Antibody Fv substitutions against a tautomerase family protein

The target, a tautomerase family protein from Pseudomonadota: MPLVRIDLHAATTDAFRATVGDVIYDAMRATLNVPEDDRFQVFHQHSSSELMLDPTYLGIARSEACLVIQVTLSTGRTVAMKQAFYKAVADGLHQRLDLRREDVFISLVEVAKENWSFGNGIAQYVDPA

The starting Fv, numbered sequentially along each chain: VH: QVQLVQSGGGLVKPGGSLRLSCAASGFTIRKAFMSWIRQAPGKGLEWVSDISANSGSTEYADFVKGRLTISRDNVKNSMYLHMNSLRVEDTAVYYCARDEALYLVWGQGTLVTVSA VL: EIVMTQSPGTLSLSPGETATLSCRASQMIAPNFVAWYQQRRGQAPRLLIYGMSKRYTDTPDRFRGSGSGTDFILTISRLEPEDFAVYYCQYTLRLPLTFGQGTKLEIK

All structures and outcomes here are computational predictions, and none has been confirmed by experiment.

1. Problem: VL Leu95 rests against target Thr13 and shares a backbone hydrogen bond with target Ala11. What does VL Leu95His do? Solution: The mutant scores above the start and becomes the working design. Histidine keeps both contacts. VL Tyr91 now packs against target Glu64, while VL Ala30 loses its hydrogen bond to that residue. These changes do not clearly explain the gain.

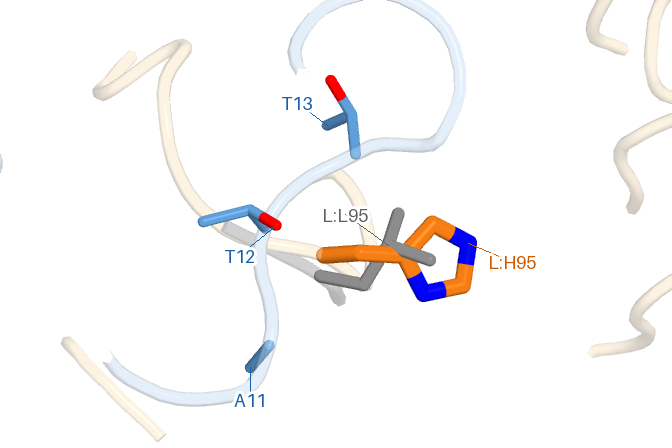
VL Leu95His beside target Ala11, Thr12 and Thr13, with the old side chain gray, the new one orange and the target blue. Dashes in these pictures mark polar contacts in a single prediction; the text counts only contacts that most of the models share.

2. Problem: VH Ser52 hydrogen-bonds to target Asp14. Target Glu64 grazes VL Gln27, hydrogen-bonds to VL Tyr91 and forms a salt bridge with VL Arg94. How does VH Ser52Gly + VL Gln27Tyr + VL Tyr91Gln + VL Arg94Gly fare? Solution: It is expected to be a much weaker binder, and no reliable pose emerges. Removing several partners of the target's acidic residues may be responsible.

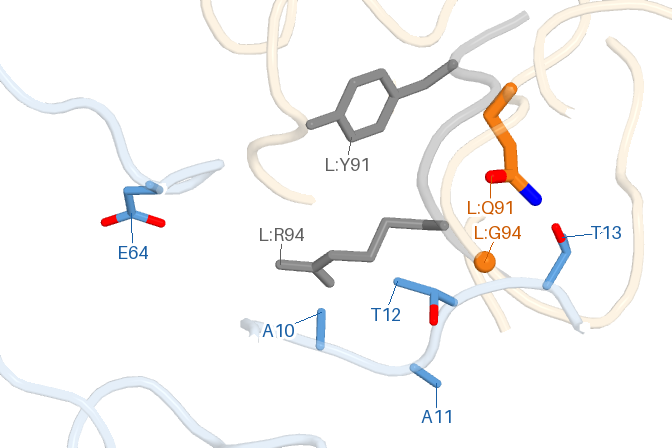
VL Arg94Gly + VL Tyr91Gln near target Ala11 and Glu64.

3. Problem: VH Ser52 and VL Arg94 engage target Asp14 and Glu64, respectively. VL Phe33 lies against target Phe16, Ala65 and Leu99, and VL Gly51 brushes target Asp98. What follows from VH Ser52Glu + VL Phe33Pro + VL Gly51Ser + VL Arg94Gln? Solution: The modelled interface deteriorates sharply, leaving the pose uncertain. Charge repulsion, lost aromatic packing and a lost salt bridge are all possible causes.

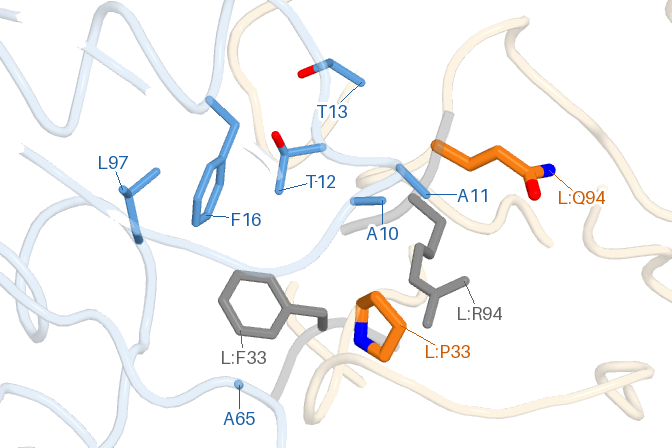
VL Arg94Gln + VL Phe33Pro near target Ala11, Phe16 and Ala65.

4. Problem: VH Phe33 covers target Asp14, Ala15 and Ala18, and VL Leu93 meets target Thr12, Phe16 and Ala65. VL Ala30 skims target residues 63–65, as VL Gly51 does target Asp98. What about VH Phe33Met + VL Ala30Ser + VL Gly51Arg + VL Leu93Gly? Solution: This mutant scores far below the working design and cannot be placed reliably. Losing the ring and the leucine side chain plausibly removes too much hydrophobic packing.

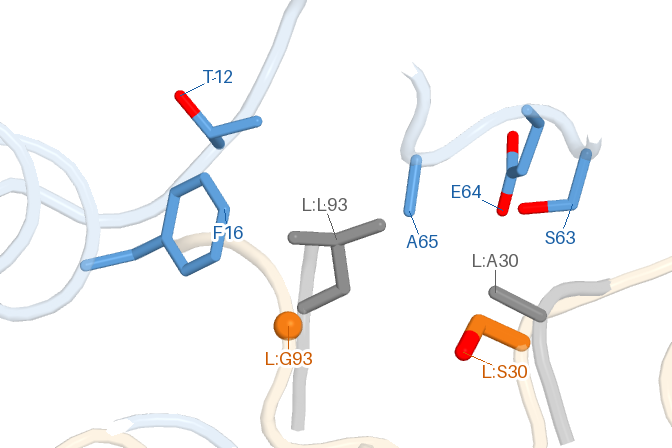
VL Leu93Gly + VL Ala30Ser, overlaid on the working design's pose, near target Thr12, Phe16 and Glu64.

5. Problem: VL Ile29 just reaches target Glu64, and VL Met52 has no lasting contact. VL Leu93 and VL His95 make backbone hydrogen bonds with target Thr13 and Ala11, respectively. What does VL Ile29Ala + VL Met52Thr + VL Leu93Phe + VL His95Leu give? Solution: A much weaker binder is expected, with no dependable pose. The earlier histidine substitution is undone, and phenylalanine may crowd target Phe16, but neither effect is isolated.

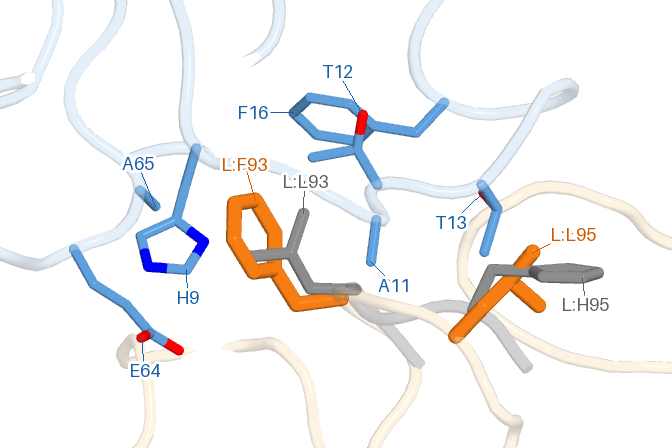
VL Leu93Phe + VL His95Leu near target Ala11, Thr13 and Phe16.

6. Problem: VL Gly51 makes only glancing contact with target Asp98. What does VL Gly51Ser do alone? Solution: The modelled interface improves, and the substitution joins the working design. Serine packs against target Asp98 and hydrogen-bonds to it, while VL Arg94 gains a hydrogen bond to the backbone of target Ala10. A small hydroxyl-bearing side chain probably suits the nearby carboxylate, a benefit that mutant 3 did not reveal.

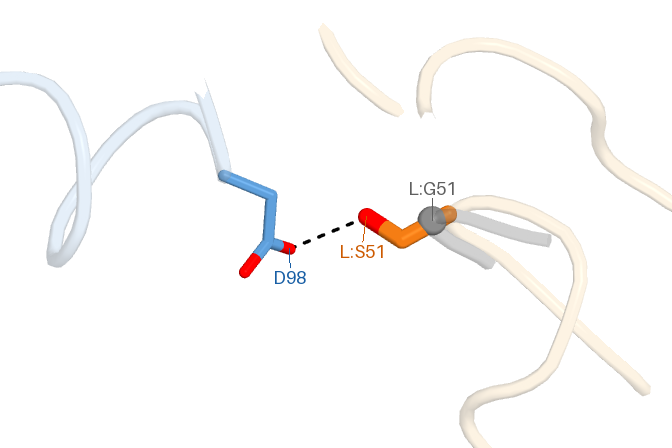
VL Gly51Ser beside target Asp98.

7. Problem: VL Arg94 bonds to the backbone of target Ala10, touches target Ala11 and pairs with target Glu64. How does VL Arg94Met compare? Solution: It scores far below the working design, and its pose is unresolved. Methionine is long but lacks arginine's charge and hydrogen-bond donors, which this arrangement appears to need.

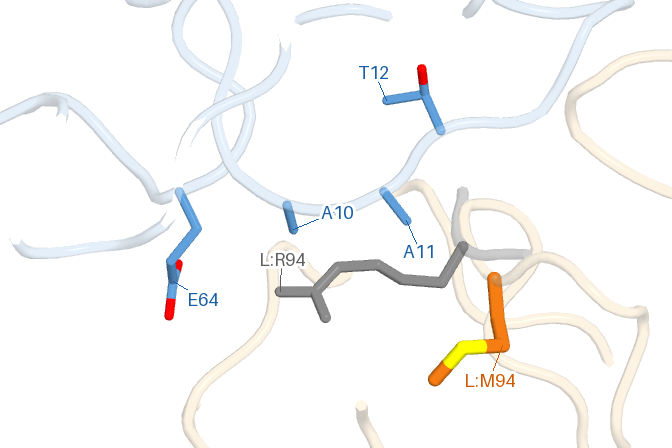
VL Arg94Met near target Ala10, Ala11 and Glu64.

8. Problem: VH Ser52 bonds to target Asp14, VL Ala30 skims target residues 63–65, VL Lys54 forms a salt bridge with target Asp98, and VL Leu93 meets target Phe16. What happens with VH Ser52Tyr + VL Ala30Lys + VL Lys54Ala + VL Leu93Phe? Solution: The modelled interface deteriorates greatly, with no trustworthy placement. Added bulk and the missing salt bridge could both contribute.

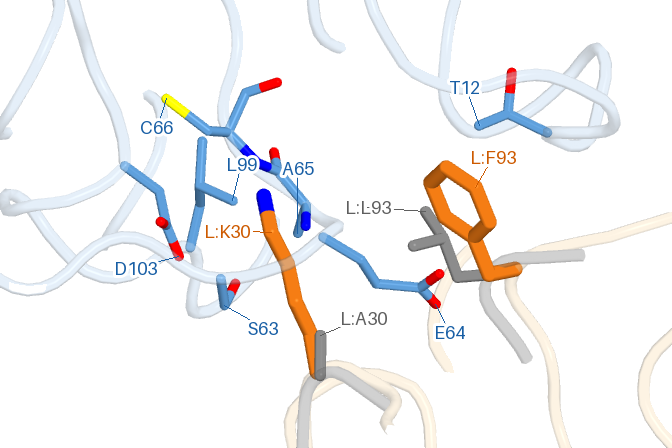
VL Leu93Phe + VL Ala30Lys, overlaid on the working design's pose, near target Thr12, Glu64 and Ala65.

9. Problem: VH Ala101, in CDR-H3, sits against Ala15 in a target helix. What is the effect of VH Ala101Leu? Solution: The mutant is expected to be a much weaker binder. No convincing pose is found, suggesting that the space beside the helix fits a methyl group but not leucine.

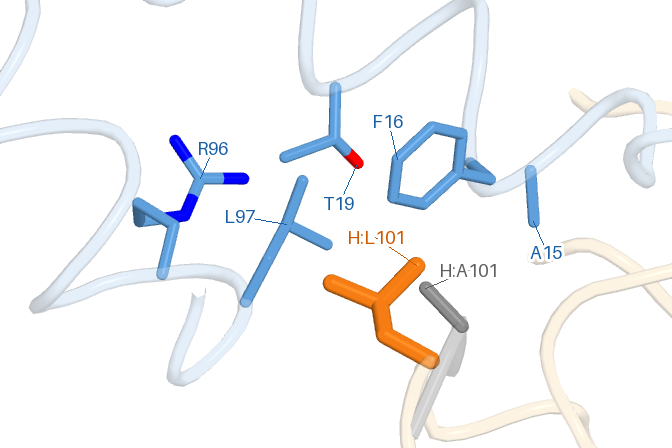
VH Ala101Leu near target Ala15, Phe16, Thr19 and Leu97.

10. Problem: VH Leu102 contacts target Leu97 and Asp98. How does VH Leu102Phe fare? Solution: It scores far below the working design. The ring still touches target Leu97, but neither it nor VL Ser51 packs against target Asp98. A rigid ring may fit poorly here, though the contacts only partly explain so large a drop.

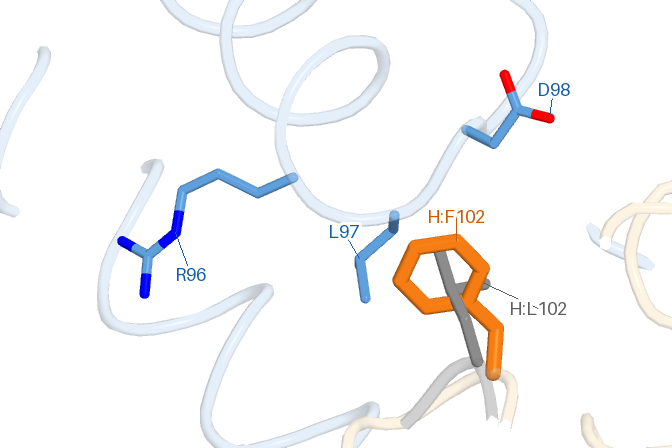
VH Leu102Phe beside target Arg96, Leu97 and Asp98.

11. Problem: Target Glu64 grazes VL Met28 and pairs with VL Arg94. VL Asn32 hydrogen-bonds to the backbone of target Asp98, and VL Phe33 touches target Phe16 and Leu99. What does VL Met28Asp + VL Asn32Arg + VL Phe33Trp + VL Arg94Lys give? Solution: A far weaker binder is expected, and its position is uncertain. Larger side chains may crowd CDR-L1, and the new aspartate may repel target Glu64.

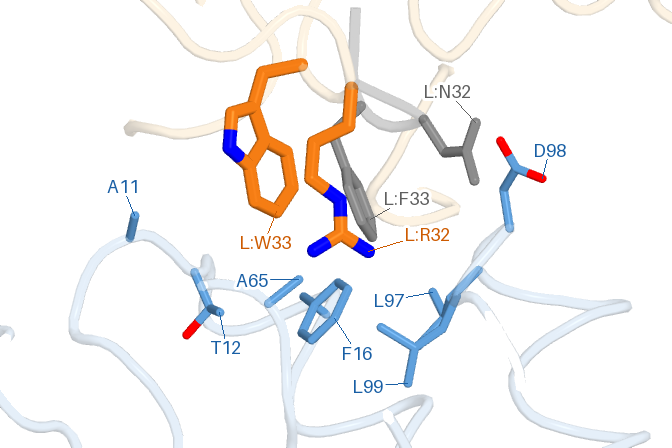
VL Phe33Trp + VL Asn32Arg near target Phe16, Asp98 and Leu99.

12. Problem: VH Asp99 rests against target Ala15. What does VH Asp99Lys do? Solution: The modelled interface deteriorates. Lysine forms a salt bridge with target Asp14, but that residue loses its hydrogen bond to VH Ser52 and lies near the like-charged VH Asp50. VH Ala101 and VH Leu102 also lose packing. These costs seem to outweigh the new ion pair.

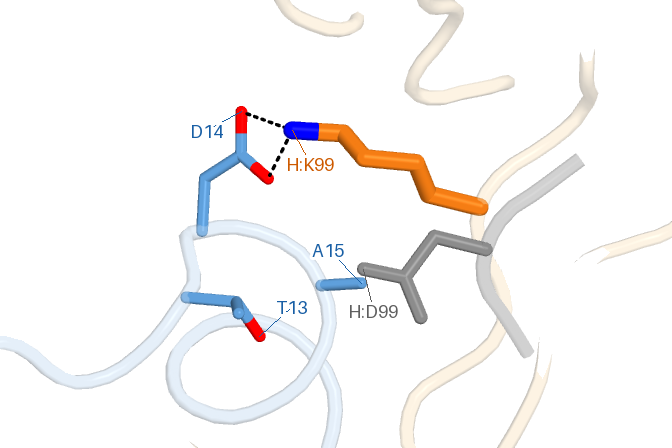
VH Asp99Lys beside target Thr13, Asp14 and Ala15.

13. Problem: VH Asn54 and VL Pro31 have no consistent target contacts. VL Leu93 packs against target Thr12, Phe16 and Ala65, and VL Arg94 pairs with target Glu64. What about VH Asn54Lys + VL Pro31Tyr + VL Leu93Ile + VL Arg94Met? Solution: The mutant is expected to be a stronger binder and becomes the working design. VL Ile93 keeps target Phe16 and the backbone bond to target Thr13, and VL Met94 touches target Ala11. VL Tyr31 finds no stable partner, while VH Lys54 sits near the like-charged target Arg39. Target Glu64 loses its salt bridge and its contacts with VL Tyr91, but VL Ile29 now packs against target His9 and Glu64 and makes a backbone hydrogen bond with target Ala65. This closer CDR-L1 fit may explain why methionine is tolerated here, unlike in mutant 7, though no single substitution can be credited.

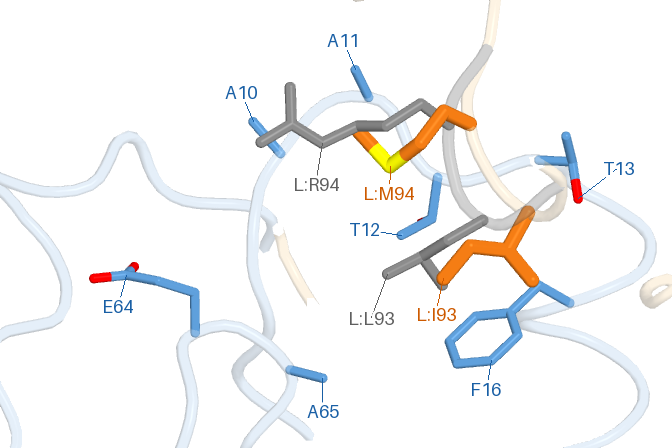
VL Leu93Ile + VL Arg94Met near target Ala11, Thr13, Phe16 and Glu64.

14. Problem: VL Ile93 touches target Phe16 and bonds through its backbone to target Thr13. What does the reversal VL Ile93Leu do? Solution: It scores far below the working design. The pose shifts, and leucine touches target Thr12 and Phe16 without the backbone bond. VL Ile29 loses its packing against target His9 and Glu64, which VL Ala30 takes up. Isoleucine's branching near the backbone may stabilize this particular arrangement, although leucine kept the bond in earlier designs.

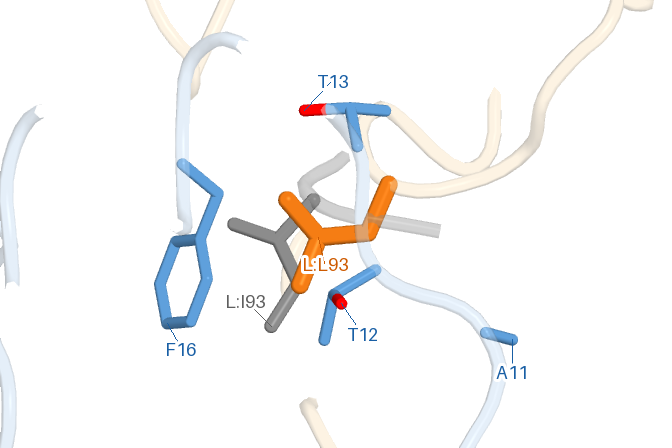
VL Ile93Leu near target Thr12, Thr13 and Phe16.

15. Problem: VH Ala101 still contacts target Ala15. How does VH Ala101Leu fare in this background? Solution: The modelled interface deteriorates severely, with no reliable pose. As in mutant 9, a lack of room is the likely reason.

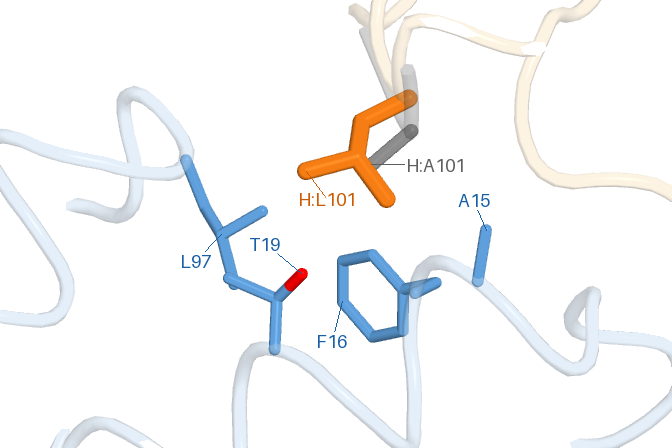
VH Ala101Leu beside target Ala15, Phe16, Thr19 and Leu97.

The best design is mutant 13, carrying VH Asn54Lys + VL Pro31Tyr + VL Gly51Ser + VL Leu93Ile + VL Arg94Met + VL Leu95His. It scores far above the start, and its interface is predicted with moderate confidence.

Its sequence: VH: QVQLVQSGGGLVKPGGSLRLSCAASGFTIRKAFMSWIRQAPGKGLEWVSDISAKSGSTEYADFVKGRLTISRDNVKNSMYLHMNSLRVEDTAVYYCARDEALYLVWGQGTLVTVSA VL: EIVMTQSPGTLSLSPGETATLSCRASQMIAYNFVAWYQQRRGQAPRLLIYSMSKRYTDTPDRFRGSGSGTDFILTISRLEPEDFAVYYCQYTIMHPLTFGQGTKLEIK

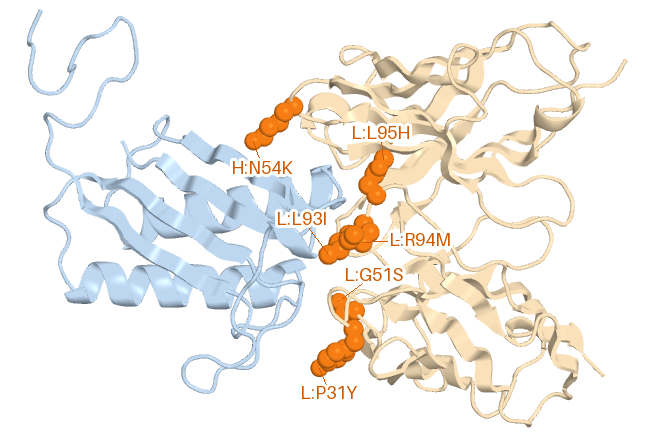
The whole final complex, with the target pale blue, the binder pale orange and side chains that differ from the start as orange spheres.

Against this target, the predictions favor backbone pairing with two loops: VL Ile93 and VL His95 with target Thr13 and Ala11, and VL Ile29 with target Glu64 and Ala65. In that arrangement, VL position 93 prefers isoleucine to leucine beside target Phe16. Target Asp98 suits polar partners, namely a serine at VL 51 alongside VL Asn32 and the positive VL Lys54. Along the target's helices, the favored design keeps the aromatic VH Phe33, the hydrogen-bonding VH Ser52, the small VH Ala101 and the aliphatic VH Leu102.

The predictions disfavor leucine's bulk at VH 101, phenylalanine at VH 102 and lysine at VH 99. They also favor keeping VL Arg94 paired with target Glu64, unless accompanying substitutions provide another hold on that loop.